Student: The target is the ribonuclease P protein component from Desulforamulus reducens: MKKFVSLKKNSDFRNVYRFGVSAANRYLVLYKFPNKGLGRRFGFSISKKVGKAVCRNRLRRILKELCRFHLDRFSDDCDFVFIVRQTSSDQDFHQMEKHMWHVWGKLNKQEKN

The starting antibody Fv, with heavy (HC) and light (LC) chains each numbered sequentially, is: VH: QVQLQESGPGLVKPSETLSLTCTVSGFDLYEFEVHWVRQAPGKGLEWLGVIFPGGETLYNTPFTSRLTISVDTSKNQFSLKLSSVTAADTAVYYCARGRGGETSHWGQGTLVTVSS VL: EIVLTQSPDFQSVTPKEKVTITCRASQSEPSLRHWYQQKPDQSPKLLIKHTTTLQSGIPSRFSGSGSGTDFTLTINSLEAEDAATYYCQQITPDGETFGQGTKLEIK

Co-folded model of the target and the binder:
Amino acid sequence: MKKFVSLKKNSDFRNVYRFGVSAANRYLVLYKFPNKGLGRRFGFSISKKVGKAVCRNRLRRILKELCRFHLDRFSDDCDFVFIVRQTSSDQDFHQMEKHMWHVWGKLNKQEKN
Amino acid sequence: QVQLQESGPGLVKPSETLSLTCTVSGFDLYEFEVHWVRQAPGKGLEWLGVIFPGGETLYNTPFTSRLTISVDTSKNQFSLKLSSVTAADTAVYYCARGRGGETSHWGQGTLVTVSS
Amino acid sequence: EIVLTQSPDFQSVTPKEKVTITCRASQSEPSLRHWYQQKPDQSPKLLIKHTTTLQSGIPSRFSGSGSGTDFTLTINSLEAEDAATYYCQQITPDGETFGQGTKLEIK
């Protein structure tokens, strides 16, 4: 049963930042932290430096849809947090998709080493 | 070229608010935590709190009612405010860049003396 | 609340000797553990991260070990420049703690 679940508690975000592994590219930082049987959960951090509320909401919606469409590509029972960098402010859906897969690939390569 | 530099008043009166600024350069604010640590003269290190890349803060328990840590990303500045200070708050205050709680780069520190 | 107790508080040592500093946590829980060196009038310097990993630029004479509530910092062949105060650190989801420090002096 596939469900998109959002991270909500500040303590869950802290666990991901503090104990998770991460990778970054020019547009995104992606954190991953194994949870204990809670399924796939996703968090999105987009500061005001990235843009006005309309811009931030658009970027958040893009990343949520990408994660929801590709749920099987993300490890089960893990928390994932995306931090959106200021360079993403003018990126469209297809550009953000490319950036997401690039940072996702960097993260998975680190773990196999 | 990672740099952190604390600044603020050297003297603060009892009961007032201590305000410090940490100006940073040479690293991506979105990838690192910034910690505040203090050291009373002749004493050990005391962790005050941290601000995470997402902007969330976590404070050492004795300070939760008095401490505020914040960031202004447009200025590459982190701030510390400690209210209702006493002589026990006299210390060298450090800001430090970290990841996973480890702090690899420290500022030079700034002495704050609480005295009438 | 977790307390980190270092042992010894102070030690006067001869160059080339092996020095071991112990850090004991008051409670066992999942945590990250680091070691720092601080010389007089200087900021702390990260030596060991994640119990055993040597920070870049730190001499190989330093090493770390431990599990559970006990972890150690070892200096295998003490150099004169190693005279400093050493702090252990423990990181949990709810906060961070430093030990009280261990001061090493050279005889």

All structures and outcomes here come from comparing computed predictions, not from measurements.

In the first trial, does LC E96D tend to improve or spoil binding? The glutamate lies against target R18 and forms a salt bridge with it.

Tutor: It is predicted to improve it, and becomes the incumbent. The shorter aspartate keeps the bridge without the packing. HC E31 gains a bridge to target R85, which may outweigh contacts lost elsewhere.

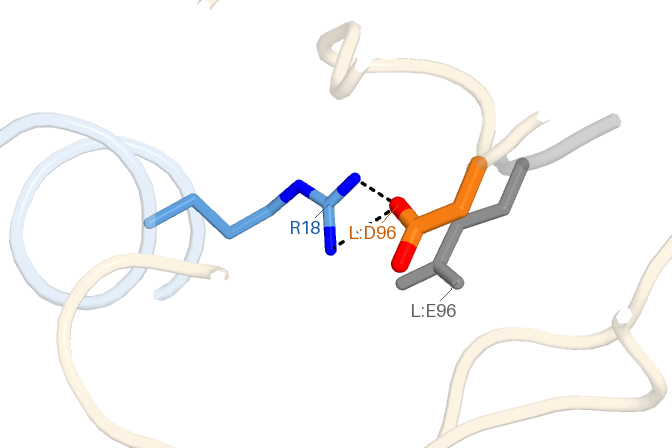
LC E96D beside target R18, with the old side chain gray, the new orange and the target blue. Throughout, dashed lines are the polar contacts of just the one model drawn; the text counts only contacts that most of the models share.

Student: HC F52 contacts target R14, Y17 and R18, LC L32 meets target F19, and LC D96 pairs with target R18. Is HC F52W with LC L32V/D96L going to bind worse?

Tutor: Yes, far worse in the prediction. No reliable pose emerges, so contacts cannot single out a cause.

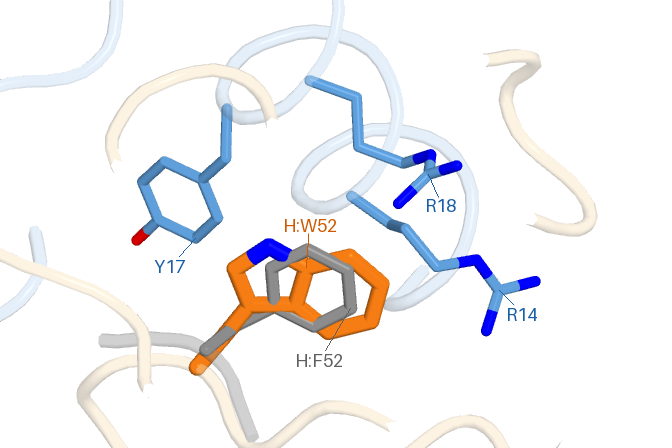
HC F52W, overlaid on the earlier pose, near target R14, Y17 and R18.

Student: HC E56 touches target N10 and bridges to target R14. What is the expected outcome of HC E56D?

Tutor: Probably much improved binding, making this the incumbent. Aspartate keeps both contacts and also packs against target R14, suggesting that the shorter acid fits more snugly. HC N76 gains a hydrogen bond to target K49.

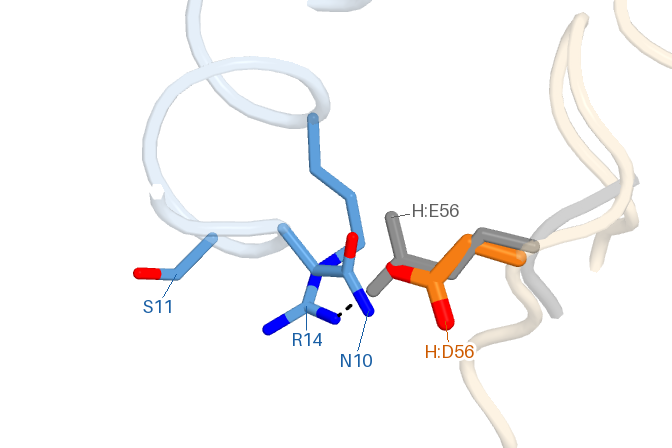
HC E56D with target N10, S11 and R14.

Student: HC L58 only grazes target R18. What would you expect from HC L58V?

Tutor: Expect weaker binding. Valine meets target R14, but HC R99 stops packing against target Y31, possibly the greater loss.

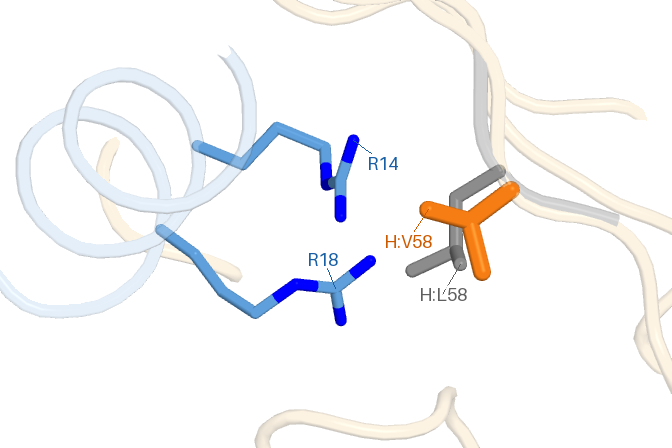
HC L58V with target R14 and R18.

Student: HC D28 has no stable contact, HC G100 shares a backbone hydrogen bond with target Y17, and LC L32 touches target F19. Does HC D28E/G100L with LC L32Q sacrifice binding strength?

Tutor: No, predicted strength improves greatly, and this becomes the incumbent. Glutamate reaches target K49 for a salt bridge, leucine adds packing against target G20, V21 and Y31, and glutamine adds a hydrogen bond to the target's R18 backbone. HC Y30 also gains contacts. Longer reach and more buried surface plausibly help, though no mutation can be credited alone.

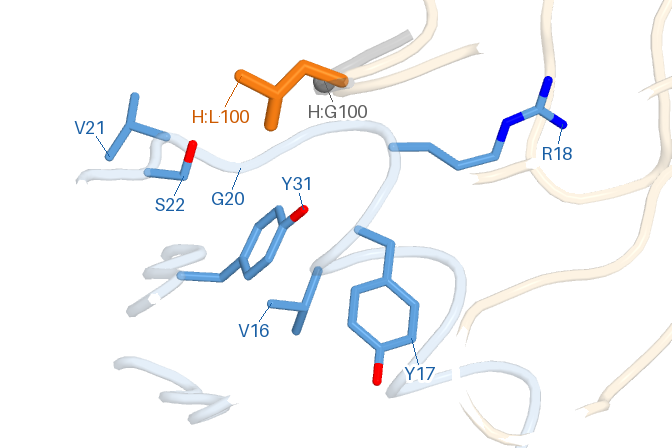
HC G100L with target Y17, G20, V21 and Y31.

Student: LC P30 has no lasting target contact. Assess whether LC P30R damages binding.

Tutor: It doesn't; modelled binding is stable, and the incumbent stays. Arginine reaches target F19 while LC Q32 loses its contacts, apparently an even trade.

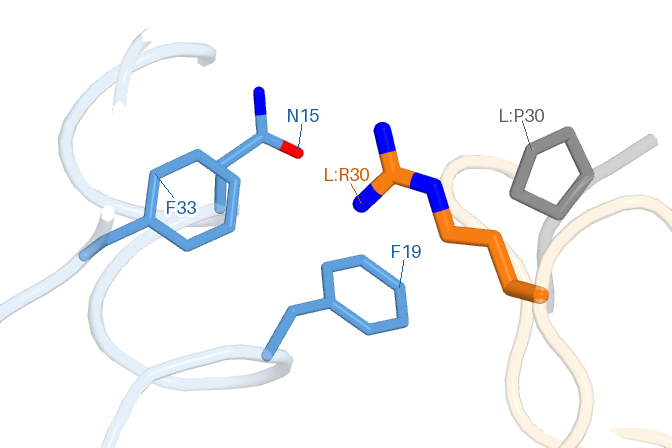
LC P30R with target N15, F19 and F33.

Student: HC Y30 rests against target S47, K49, I83 and R85, and hydrogen-bonds to the target's Q86 backbone. Does HC Y30V tend to improve or spoil binding?

Tutor: It is predicted to spoil it. Valine retains only target S47, and HC E28 loses its salt bridge. It seems too small to span this patch.

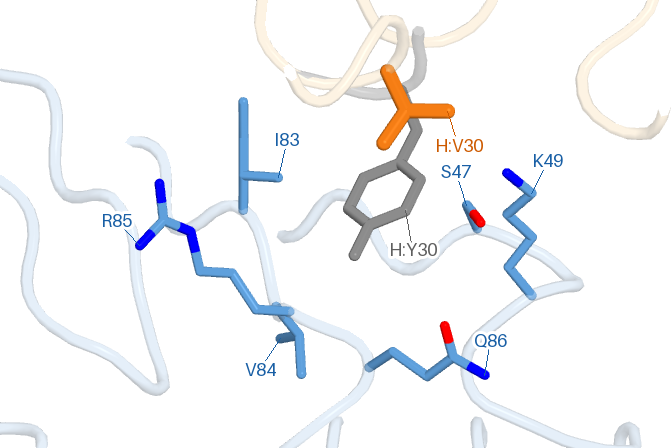
HC Y30V with target S47, K49, I83, R85 and Q86.

Student: HC E28 pairs with target K49, HC Y30 spans that same patch, and HC G101 brushes target Y17 and R18. Is HC E28K/Y30A/G101I going to bind worse?

Tutor: Yes, far worse by prediction, with no trustworthy pose. Reversing a charge beside lysine and removing the ring are plausible but unseparated causes.

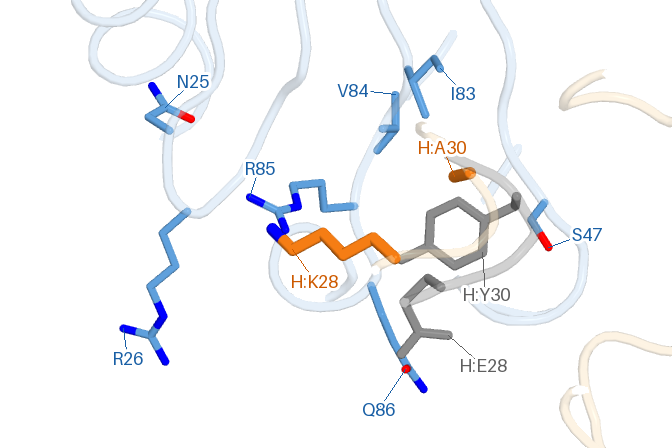
HC E28K/Y30A, overlaid on the earlier pose, near target S47, I83 and R85.

Student: What is the expected outcome of HC Y30F/R99L/L100N? Besides the tyrosine's contacts, HC R99 hydrogen-bonds to target Y31, and HC L100 covers target G20, V21 and Y31.

Tutor: Probably diminished binding. Phenylalanine settles against target S45, I46, S47 and I83, and HC L99 scarcely reaches the target. Asparagine hydrogen-bonds to target G20 and S22, which may not repay the lost nonpolar packing.

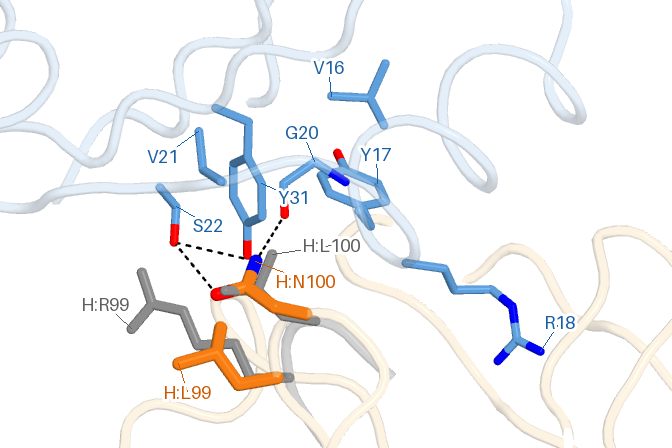
HC R99L/L100N with target G20, V21, S22 and Y31.

Student: What would you expect from HC E28D/Y30F/L100K? The old residues hold target K49, the patch around target I83, and the patch around target V21, respectively.

Tutor: Expect much weaker binding. Aspartate and phenylalanine both engage target R85, which loses its bridge to HC E31, while lysine only skims the target. A positive charge probably suits the leucine's site poorly, though its effect is not isolated.

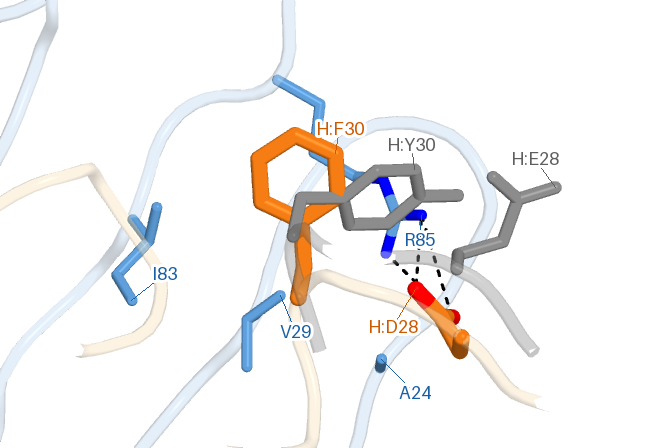
HC E28D/Y30F near target I83 and R85, with the old binder overlaid on the new pose.

Student: Does HC Y30F/R99H with LC Q32L sacrifice strength? The old residues hydrogen-bond to target Q86, Y31 and R18, respectively.

Tutor: No, predicted strength is preserved, and the incumbent stays. Those bonds go, but phenylalanine lies along target S45 to S47 and I83, and leucine keeps target F19. Histidine bonds to target S22 and packs against target Y31, perhaps compensating.

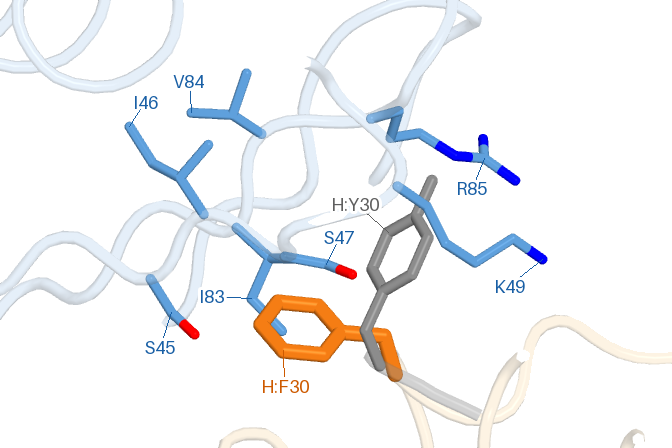
HC Y30F with target S45, I46, S47 and I83.

Student: HC P53 sits against target Y17 and I83. Assess whether HC P53T damages binding.

Tutor: It does; computed binding suffers badly. Threonine makes no stable contact. Proline probably supplies both a nonpolar fit and a useful loop shape.

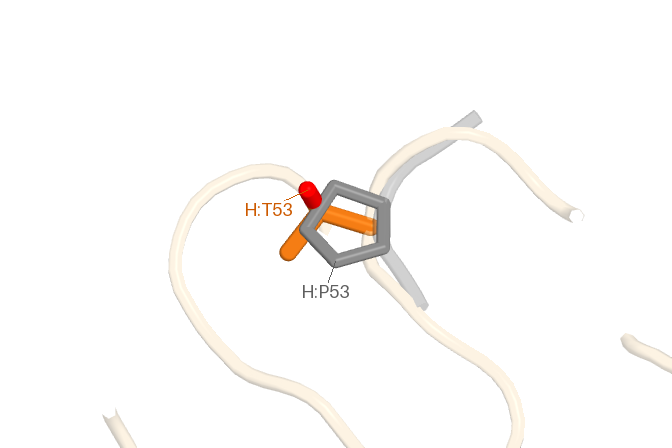
HC P53T, with the old binder overlaid on the new pose.

Student: HC E28 bridges to target K49, HC R99 bonds to target Y31, and LC I91 touches target F19. Does HC E28D/R99L with LC I91V tend to improve or spoil binding?

Tutor: It is predicted to spoil it. Valine keeps its contact, but aspartate finds no partner, leucine merely grazes target Y31, and HC Y30 releases target R85 and Q86. The lost polar contacts are the likely cost.

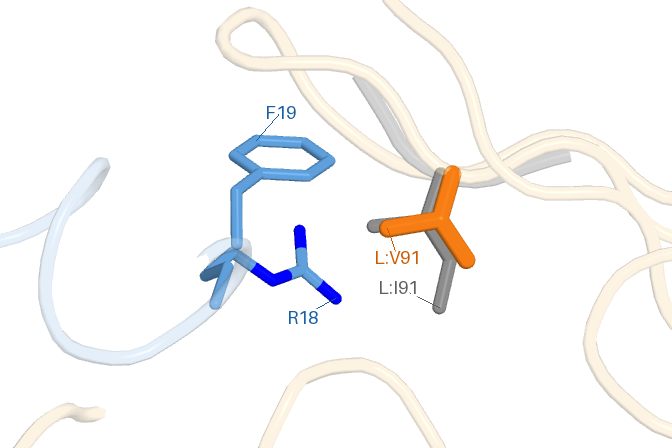
LC I91V with target R18 and F19.

Student: Is LC I91V alone, changing that contact with target F19, going to bind worse?

Tutor: No, about equally in the prediction, so the incumbent stays. Valine still reaches target F19, which points to the HC mutations for the previous loss.

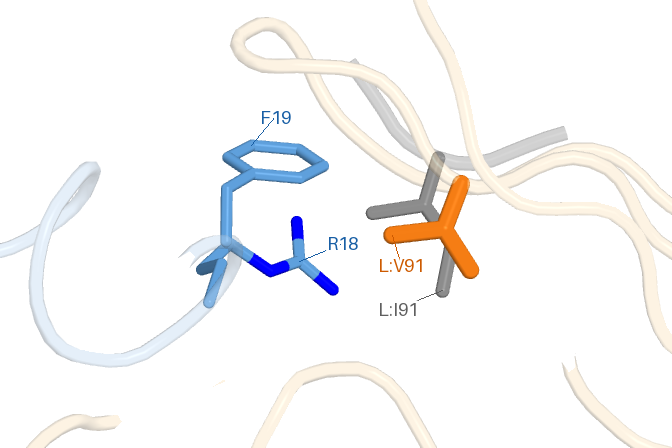
LC I91V beside target R18 and F19.

Student: HC V34 has no stable target contact, HC R99 bonds to target Y31, and HC G101 brushes target Y17 and R18. What is the expected outcome of HC V34L/R99H/G101S?

Tutor: Probably improved binding, giving a new incumbent. Histidine hydrogen-bonds to target S22 and Y31 and packs against the latter, serine meets target R18, and leucine stays off the target. These gains may together outweigh the hydrogen bonds lost by HC L100 and LC Q32.

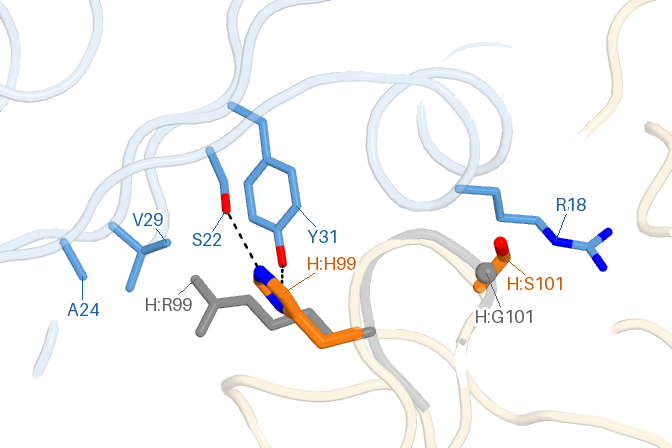
HC R99H/G101S with target R18, S22 and Y31.

Student: HC F52 contacts target R14, Y17 and R18, HC L100 covers target G20, V21 and Y31, and LC T92 bonds through its backbone to target R18. What would you expect from HC F52Y/L100Y with LC T92V?

Tutor: Expect much weaker binding. The tyrosines add hydrogen bonds to target R18 and S22, but valine loses the backbone bond, and HC positions 99 and 100 both lose target Y31. Extra bulk may disturb the fit.

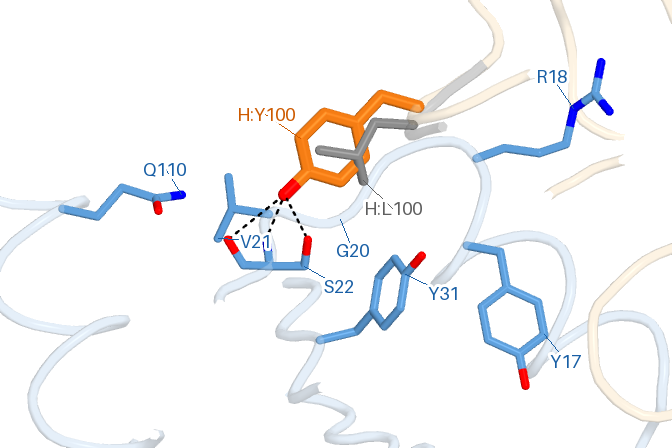
HC L100Y with target G20, V21, S22 and Y31.

Student: Which design is best overall?

Tutor: The one carrying HC D28E/V34L/E56D/R99H/G100L/G101S and LC L32Q/E96D, predicted to bind far better than the start: VH: QVQLQESGPGLVKPSETLSLTCTVSGFELYEFELHWVRQAPGKGLEWLGVIFPGGDTLYNTPFTSRLTISVDTSKNQFSLKLSSVTAADTAVYYCARGHLSETSHWGQGTLVTVSS VL: EIVLTQSPDFQSVTPKEKVTITCRASQSEPSQRHWYQQKPDQSPKLLIKHTTTLQSGIPSRFSGSGSGTDFTLTINSLEAEDAATYYCQQITPDGDTFGQGTKLEIK

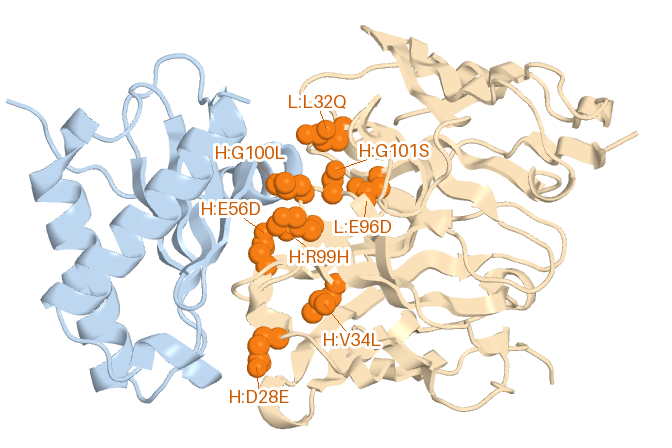
The final complex, with the target pale blue, the binder pale orange and mutated side chains as orange spheres.

Student: What does this target want from a binder?

Tutor: The predictions favor acids of suitable length facing its basic residues: aspartate at HC 56 and LC 96 for target R14 and R18, and glutamate at HC 28 and 31 for target K49 and R85. They also favor an aromatic ring at HC 30 and proline at HC 53 against target I83, with HC F52 retained beside target Y17 and LC residues covering target F19.

On evidence from combined mutations, they favor HC H99 and L100 around target Y31, and disfavor asparagine, lysine or tyrosine at HC 100. Single mutations argue against valine at HC 30 or 58 and threonine at HC 53. Above all, they favor keeping existing packing over trading it for extra hydrogen bonds.